Biochemist: The target is an archaeal DUF504 domain-containing protein, or possibly one domain of it: MSTPRELLNRIKWSVSPSLEDVLVYYVDRGAPSDVGCVQGEVIEKLERGLFVLKGGTHIPYHRIFRIEHRGTPIYYREDKDPRAKPPRS

Our starting minibinder is: MSKEEMAKIQKEILIKLGNTLIEQGVDPKFMNFFMREVDEGDDFGTYMNNFLILLDHLENMEEEGKLTDPIAKKILELLKIIIKELEEFDKSQ

A model of the two together, with the target as the first chain:
């Protein structure tokens, strides 16, 4: 099973150094629906425990719940998706 | 030992290491971010990433010549040992 870090590094080194056509979805408390989304092109650096955006924002890999490449989901943790929460009774 | 039991130990260790670095005045802005991530964590994988986040930061500081506190230097070396042991634990599951 590939981790988010392994998938992003695989794309970067094997397909597209700028992570072109990649979308990363992560838990972002306070954002609409508690979901943040960034395009791969705004990722400046892939460290061991987090990735860094061109604005300096640090996002831990464990906050990632979905990765899409060329429109296809290659990683999805529905149990971590804030929008997949059960309805209120 | 289960991953759930190890996760509790990981959190305790992360909190102790983080508080020690804060007491030594090591990069207060980063340490505030780090302690919030540790507080919000809930499982083995999350805490494993938190160990890696701290290791990366201290290694970056060392490379830039900014890791001068003797206790912080010992924590950096301790982190390498802890992470290796946790990786071996994970492989044994």
């Amino acid at each position: 099973m590939s981790t988010p870090r392994e998938l992003l590094n695989r794309i970067k080194w094997s397909v597209s150094p700028s992570l072109e056509d990649v979308l990363v979805y992560y838990v972002d408390r306070g954002a609409p629906s508690d979901v943040g989304c960034v395009q791969g092109e705004v990722i400046e650096k892939l460290e061991r425990g987090l990735f860094v955006l061109k604005g300096g924002t640090h996002i831990p890999y464990h906050r990632i719940f979905r990765i899409e490449h060329r429109g296809t989901p290659i990683y999805y943790r529905e149990d971590k998706d804030p929008r997949a929460k059960p309805p209120r009774s | 030992m289960s991953k759930e039991e190890m996760a509790k130990i990981q959190k305790e260790i992360l909190i102790k290491l983080g508080n020690t670095l804060i007491e030594q005045g090591v990069d207060p802005k980063f340490m505030n971010f780090f302690m919030r991530e540790v507080d919000e964590g809930d499982d083995f994988g999350t805490y494993m990433n938190n160990f890696l986040i701290l290791l990366d930061h201290l290694e970056n500081m060392e490379e830039e010549g900014k890791l001068t506190d003797p206790i912080a230097k010992k924590i950096l070396e301790l982190l390498k040992i802890i992470i290796k042991e946790l990786e071996e634990f994970d492989k044994s599951q």

Where do they meet?

Structural biologist: Binder helices 2 and 3 cover the target's Arg48, Gly49, Leu50, Pro60, His62 and Arg63. Every structure and binding effect here is a computed estimate, not a measurement.

Biochemist: Do the binder substitutions Leu52Gln and Leu55Val disrupt association with the target?

Structural biologist: Yes, severely, the prediction says. Both helix 3 leucines pack against the target's Arg48, and the mutant has no reliable binding mode. A polar glutamine and a shorter valine may cover that arginine's hydrocarbon stem poorly.

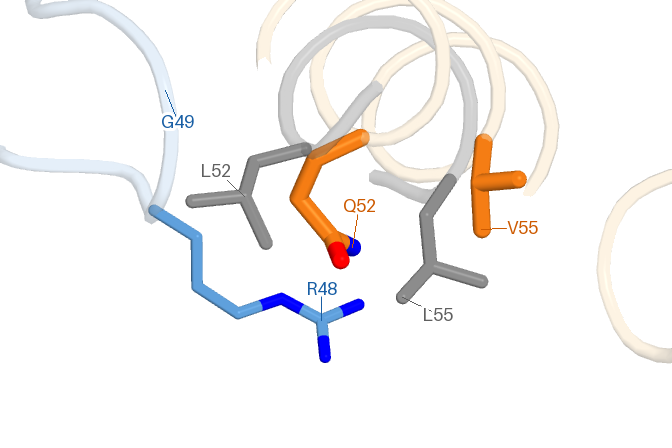
Leu52Gln and Leu55Val near target Arg48 and Gly49, with old side chains gray, new ones orange and target residues blue. In every panel, a dashed line is a polar contact in that particular model; a bond that most other predictions lack is treated as absent in the text.

Biochemist: What happens to binding with Glu40Asn and Asn50Asp?

Structural biologist: Predicted binding gets much weaker, and the placement becomes uncertain. Asparagine cannot keep the salt bridge from helix 2's Glu40 to target Arg63, while binder Asn50, which grazes target His62, acquires a charge. Either could be responsible.

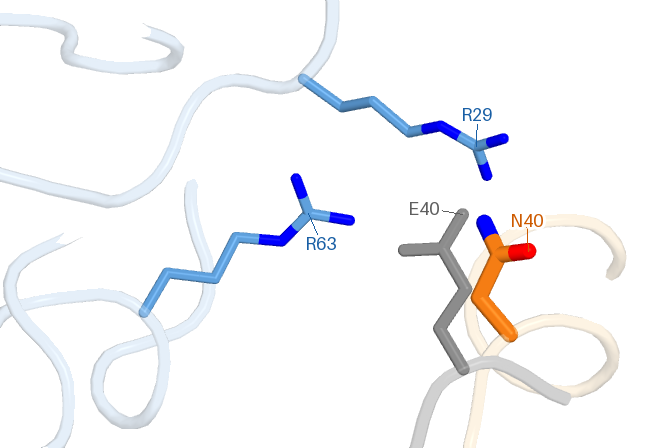
Glu40Asn beside target Arg29 and Arg63.

Biochemist: Is complex formation favoured or disfavoured by Glu37Gln, Asp56Glu and Asn60His?

Structural biologist: Disfavoured in the model, with no dependable pose. Originally, binder Glu37 pairs with target Arg63 and hydrogen-bonds to His62, Asp56 grips the target's Arg48 and nearby backbone, and Asn60 brushes target Glu47. Neutralising one acid and lengthening the other could upset both networks.

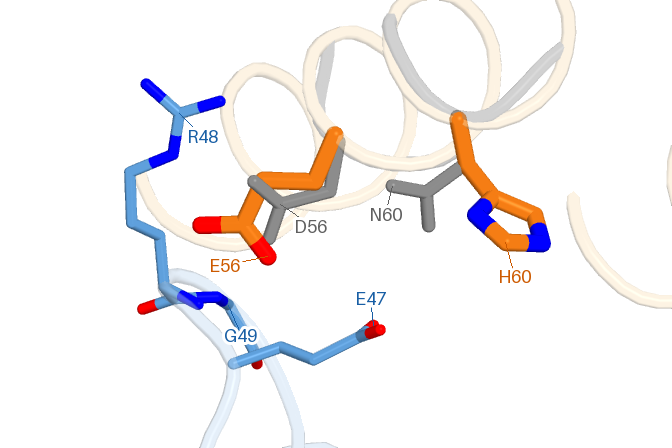
Asp56Glu and Asn60His, overlaid on the earlier pose, near target Glu47, Arg48 and Gly49.

Biochemist: Gain, loss or no change from Leu55Tyr and Asp56Glu?

Structural biologist: A large predicted loss. Both original residues touch target Arg48, where a bulky ring and a longer acid may fit badly. With no trustworthy pose, that remains a guess.

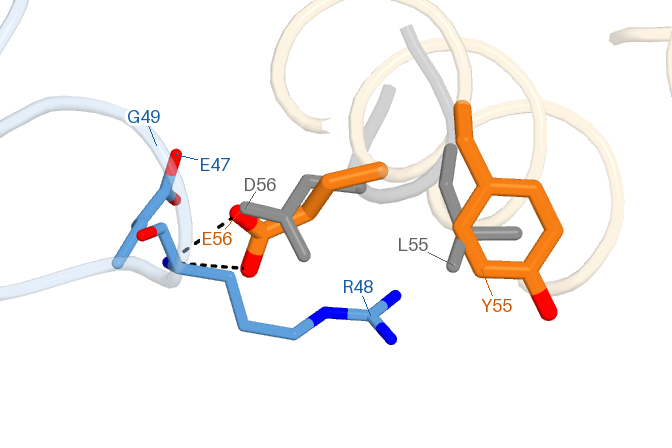
Asp56Glu and Leu55Tyr beside target Glu47, Arg48 and Gly49.

Biochemist: Do Gly45Glu and Leu52Ile cost us anything?

Structural biologist: No, they gain predicted binding, making this the best design so far. Ile52 packs against target Arg48 as leucine did, and position 45 has no lasting contact either way. Binder Leu55 and Asp56 actually lose interactions with Arg48, so contacts don't explain the gain. Replacing glycine might steady helix 3.

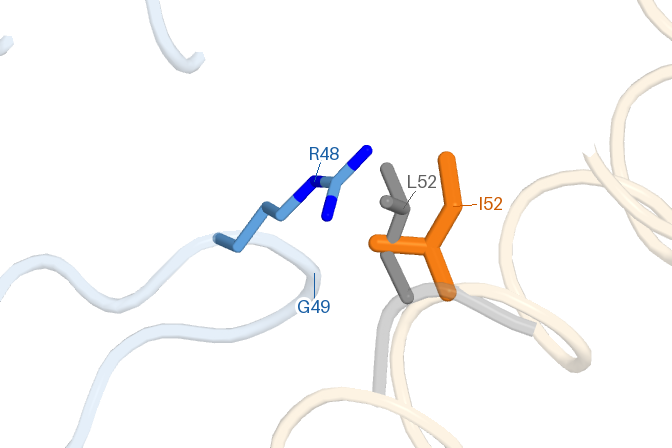
Leu52Ile next to target Arg48 and Gly49.

Biochemist: On that background, does Asn50Ile disrupt association?

Structural biologist: No, the model has it strongly promoted, and we keep it. Where asparagine only skimmed target His62, isoleucine packs against it, probably giving the ring a better nonpolar surface. Binder Asp42 and Thr46 also pick up target Lys80, and Asp43 picks up target Arg77, although Phe33 and Glu37 lose some packing.

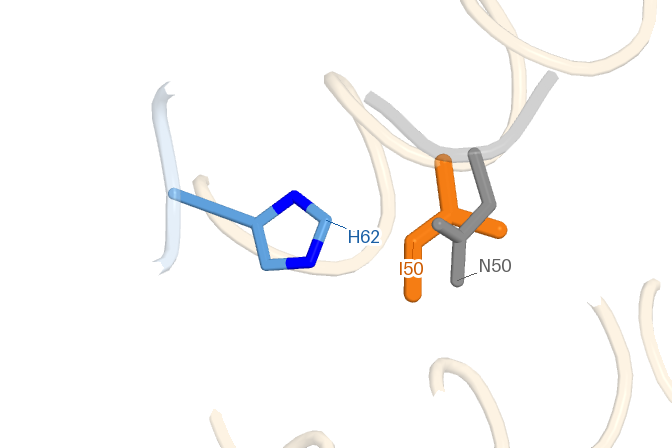
Asn50Ile beside target His62.

Biochemist: What happens if we go with Arg36Tyr and Ile53Phe?

Structural biologist: Computed binding drops sharply. Tyr36 removes a positive charge near target Arg63 but hardly touches the target. Phe53 keeps isoleucine's contacts with the target's Gly49 and Pro60 and adds its Leu50. Those contacts don't account for the drop, though the ring may be too bulky.

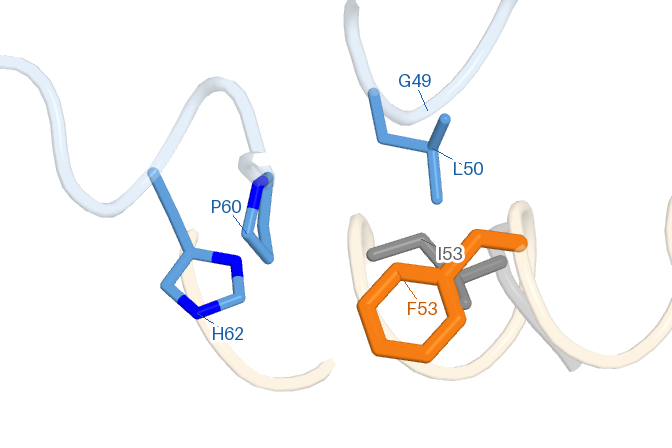
Ile53Phe among target Gly49, Leu50, Pro60 and His62.

Biochemist: Is the complex favoured or disfavoured by Pro28Glu, Thr46Asp and Glu64Lys?

Structural biologist: Neither, by prediction, so we don't adopt them. Binder positions 28 and 64 make no persistent contact. Asp46 still rests on target His62 and turns threonine's hydrogen bond with target Lys80 into a salt bridge. Binder Asp42 loses its own bridge to that lysine, so this may be an even trade.

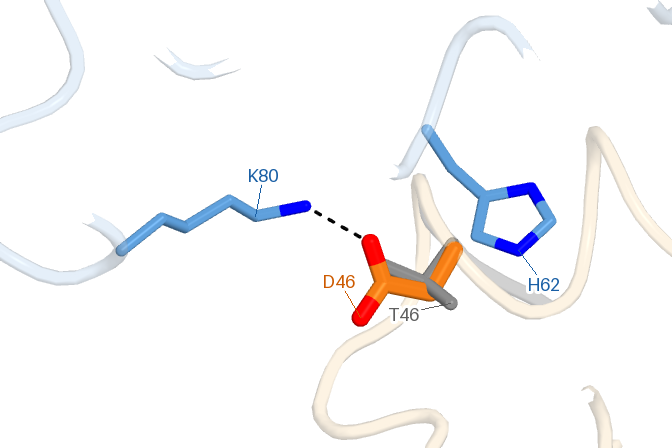
Thr46Asp with target His62 and Lys80.

Biochemist: Gain, loss or no change from Phe33Val and Thr46Gln?

Structural biologist: A heavy loss in the model. Gln46 preserves threonine's contacts with target His62 and Lys80, but valine on helix 2 no longer reaches target Pro60 as Phe33 did. That missing ring is the likelier cause, though it isn't isolated.

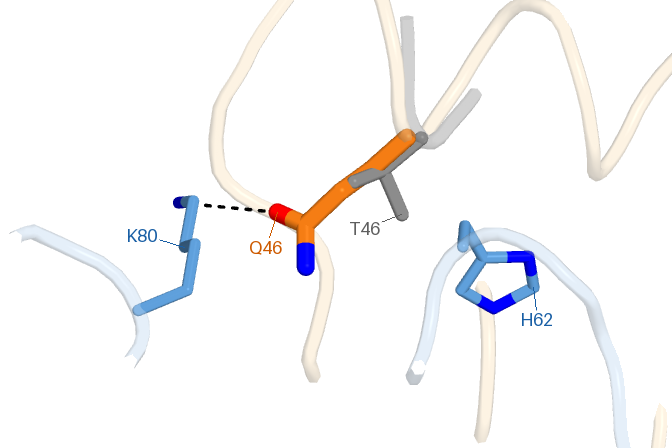
Thr46Gln with target His62 and Lys80.

Biochemist: Do Glu37Lys, Asp43Ala and Asn49Asp cost us binding?

Structural biologist: Yes, a great deal is predicted lost, and no convincing pose remains. Lys37 puts a positive charge where glutamate paired with target Arg63. Ala43 removes a loop acid that bridged target Arg77 and Lys80. Binder Asn49 hydrogen-bonds to target His62 and the Gly49 backbone, and aspartate lacks its donor group.

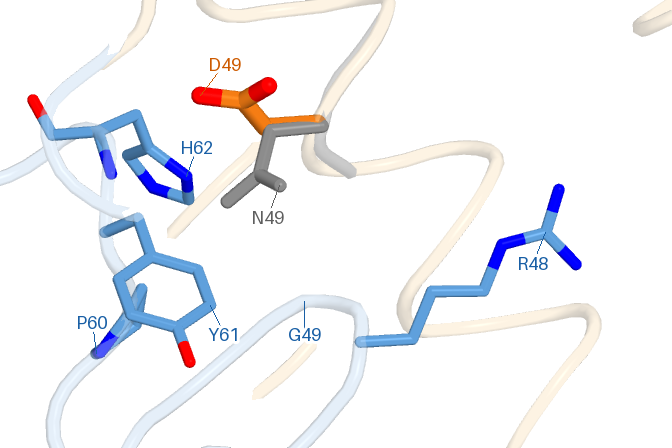
Asn49Asp, overlaid on the earlier pose, near target Gly49, Pro60 and His62.

Biochemist: Do Glu37Asp, Glu40Asn and Asn49Arg disrupt association?

Structural biologist: Yes, badly, according to the model, which cannot place this mutant with confidence. Of the two acids facing target Arg63, one is shortened and the other neutralised. Arginine may also be too long for the hydrogen bonds binder Asn49 made.

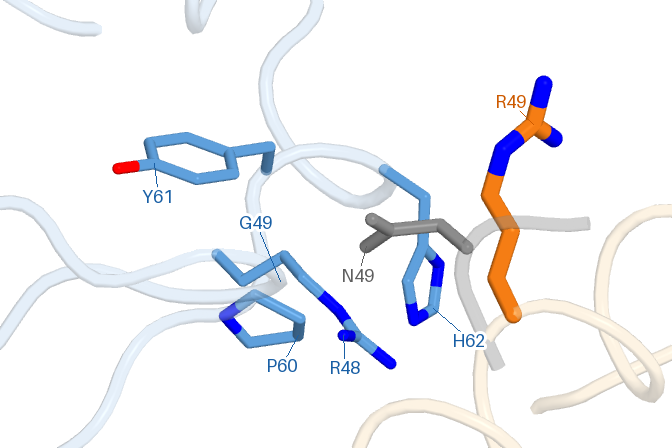
Asn49Arg near target Gly49, Pro60 and His62.

Biochemist: What happens with Glu40Asp, Thr46Val and Asn60Lys?

Structural biologist: Predicted binding improves, and this becomes the best design so far. Asp40 bridges target Arg29 as well as Arg63. Lys60 pairs with target Glu47, where asparagine had no stable contact. Val46 gives up the hydrogen bond to target Lys80 but stays against His62. The new charge pairs plausibly help, though the three substitutions share the credit.

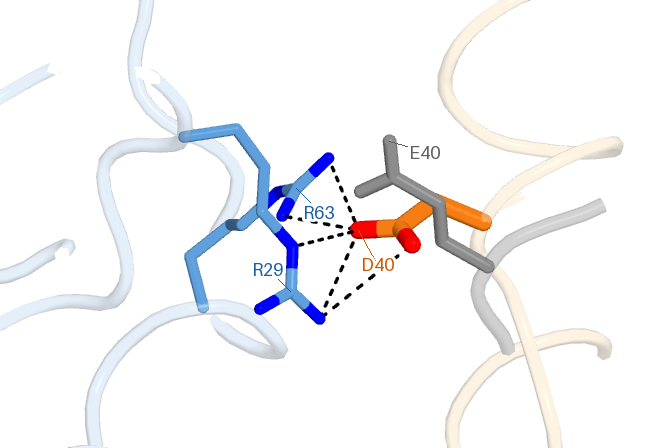
Glu40Asp beside target Arg29 and Arg63.

Biochemist: From there, is complex formation favoured or disfavoured by Val46Ile and Leu55Arg?

Structural biologist: Disfavoured, as modelled. Ile46 packs on target His62 just as valine does. Arg55, however, brings a positive charge close to target Arg48, which leucine only brushed. That repulsion may outweigh the salt bridge binder Asp56 regains with Arg48.

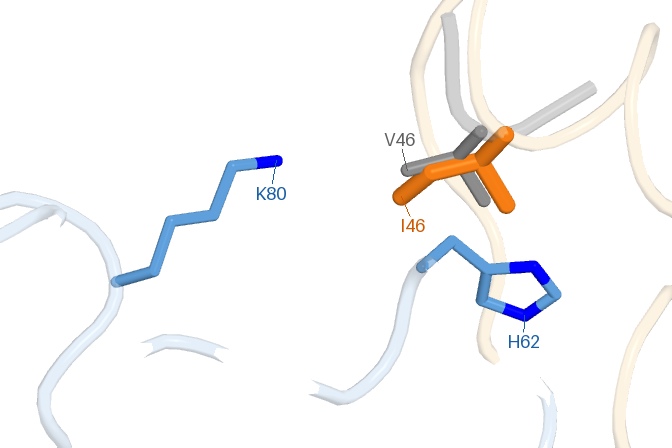
Val46Ile with target His62 and Lys80.

Biochemist: Gain, loss or no change from Asn49Leu?

Structural biologist: A large computed loss, from a single substitution. Leucine still touches target His62 but cannot make asparagine's hydrogen bonds to that residue and the target's Gly49 backbone. Binder Asp42 and Asp43 also let go of target Lys80. The small amide seems to hold helix 3 in register.

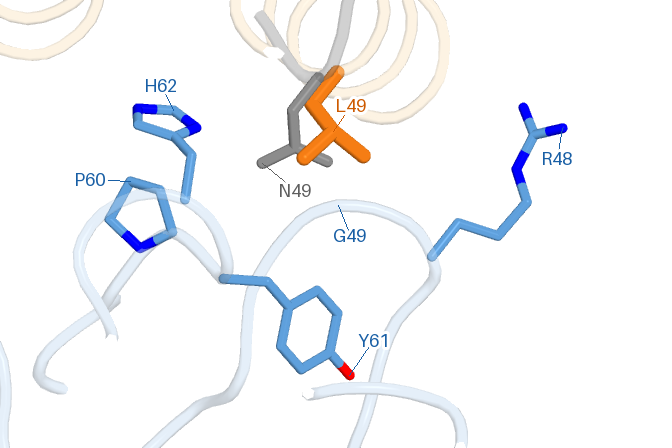
Asn49Leu near target Gly49, Pro60 and His62.

Biochemist: Do Phe33Leu and Ile53Asn cost us anything?

Structural biologist: Yes, predicted binding falls a long way. Both original residues cover the target's Leu50 and Pro60, and neither replacement does. Asn53 gains a hydrogen bond to the target's Gly49 backbone, apparently poor compensation for uncovering that hydrophobic patch.

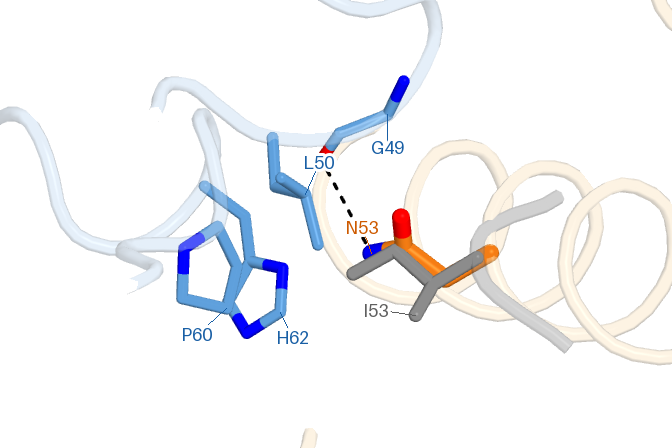
Ile53Asn among target Gly49, Leu50, Pro60 and His62.

Biochemist: Do Asp40Trp and Glu59Asp disrupt association?

Structural biologist: Yes, in the prediction. Tryptophan lies against target Val27, Arg29 and Arg63 but forfeits both of aspartate's salt bridges. Asp59 loses only a glancing contact with target Arg48. I infer that charge serves position 40 better than bulk.

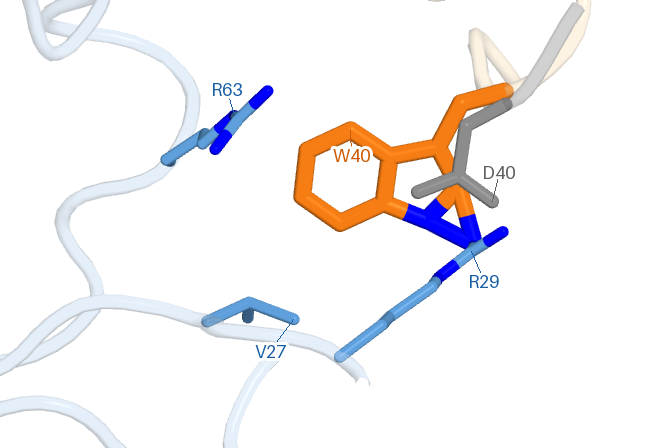
Asp40Trp against target Val27, Arg29 and Arg63.

Biochemist: What happens with Ser2Asn, Ile15Lys and Val46Asp?

Structural biologist: Nothing really; predicted binding is roughly unchanged, so we keep the previous design. Binder positions 2 and 15 don't engage the target. Asp46 retains valine's packing on target His62 and bridges target Lys80, again as binder Asp42 loses that partner.

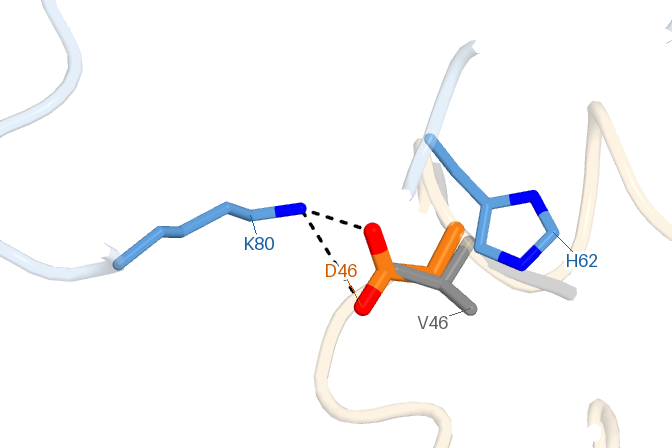
Val46Asp with target His62 and Lys80.

Biochemist: Is the complex favoured or disfavoured by Asp43Gln, Ile52Val and Leu55Asp?

Structural biologist: Strongly disfavoured in the model, with no credible pose. Gln43 lacks the charge that paired with target Lys80, while Val52 and Asp55 offer less nonpolar surface beside target Arg48. Any of them could matter.

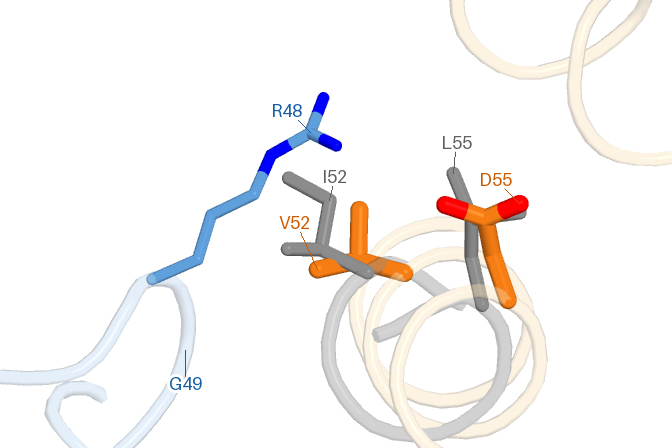
Ile52Val and Leu55Asp, overlaid on the earlier pose, near target Arg48 and Gly49.

Biochemist: Which design comes out best overall?

Structural biologist: The one carrying Glu40Asp, Gly45Glu, Thr46Val, Asn50Ile, Leu52Ile and Asn60Lys. It is predicted to bind far better than the start, with a confidently modelled interface.

Its sequence is: MSKEEMAKIQKEILIKLGNTLIEQGVDPKFMNFFMREVDDGDDFEVYMNIFIILLDHLEKMEEEGKLTDPIAKKILELLKIIIKELEEFDKSQ

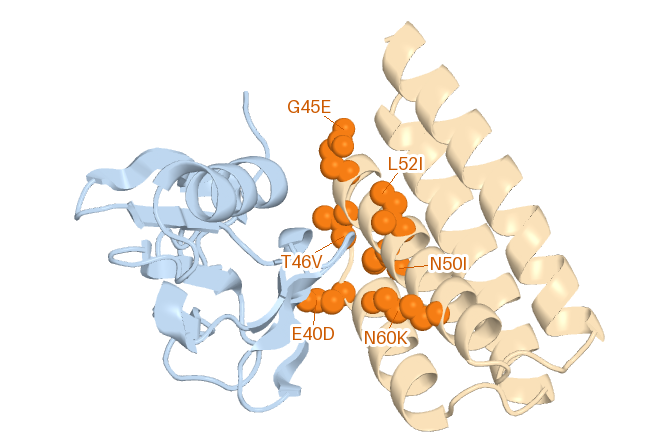
The final complex, with the target pale blue, the binder pale orange and side chains that differ from the start as orange spheres.

Biochemist: So what does this target want from a binder?

Structural biologist: The predictions favour a hydrophobic centre: binder Phe33 and Ile53 over target Leu50 and Pro60, Ile50 against target His62, and Ile52 along target Arg48. Within it, binder Asn49 supplies hydrogen bonds. Single substitutions give the clearest support to Ile50 and Asn49.

Around that centre they favour complementary charges: binder Glu37 and Asp40 facing target Arg63, with Asp40 also reaching Arg29; Asp42 and Asp43 facing target Lys80; and Lys60 facing target Glu47. Binder position 46 accommodates threonine, valine or aspartate.

The models argue against replacing Asn49. With less certainty, because substitutions came together, they also argue against shrinking Phe33, making position 53 aromatic or polar, removing those acids, lengthening Asp56, or placing a positive charge beside target Arg48.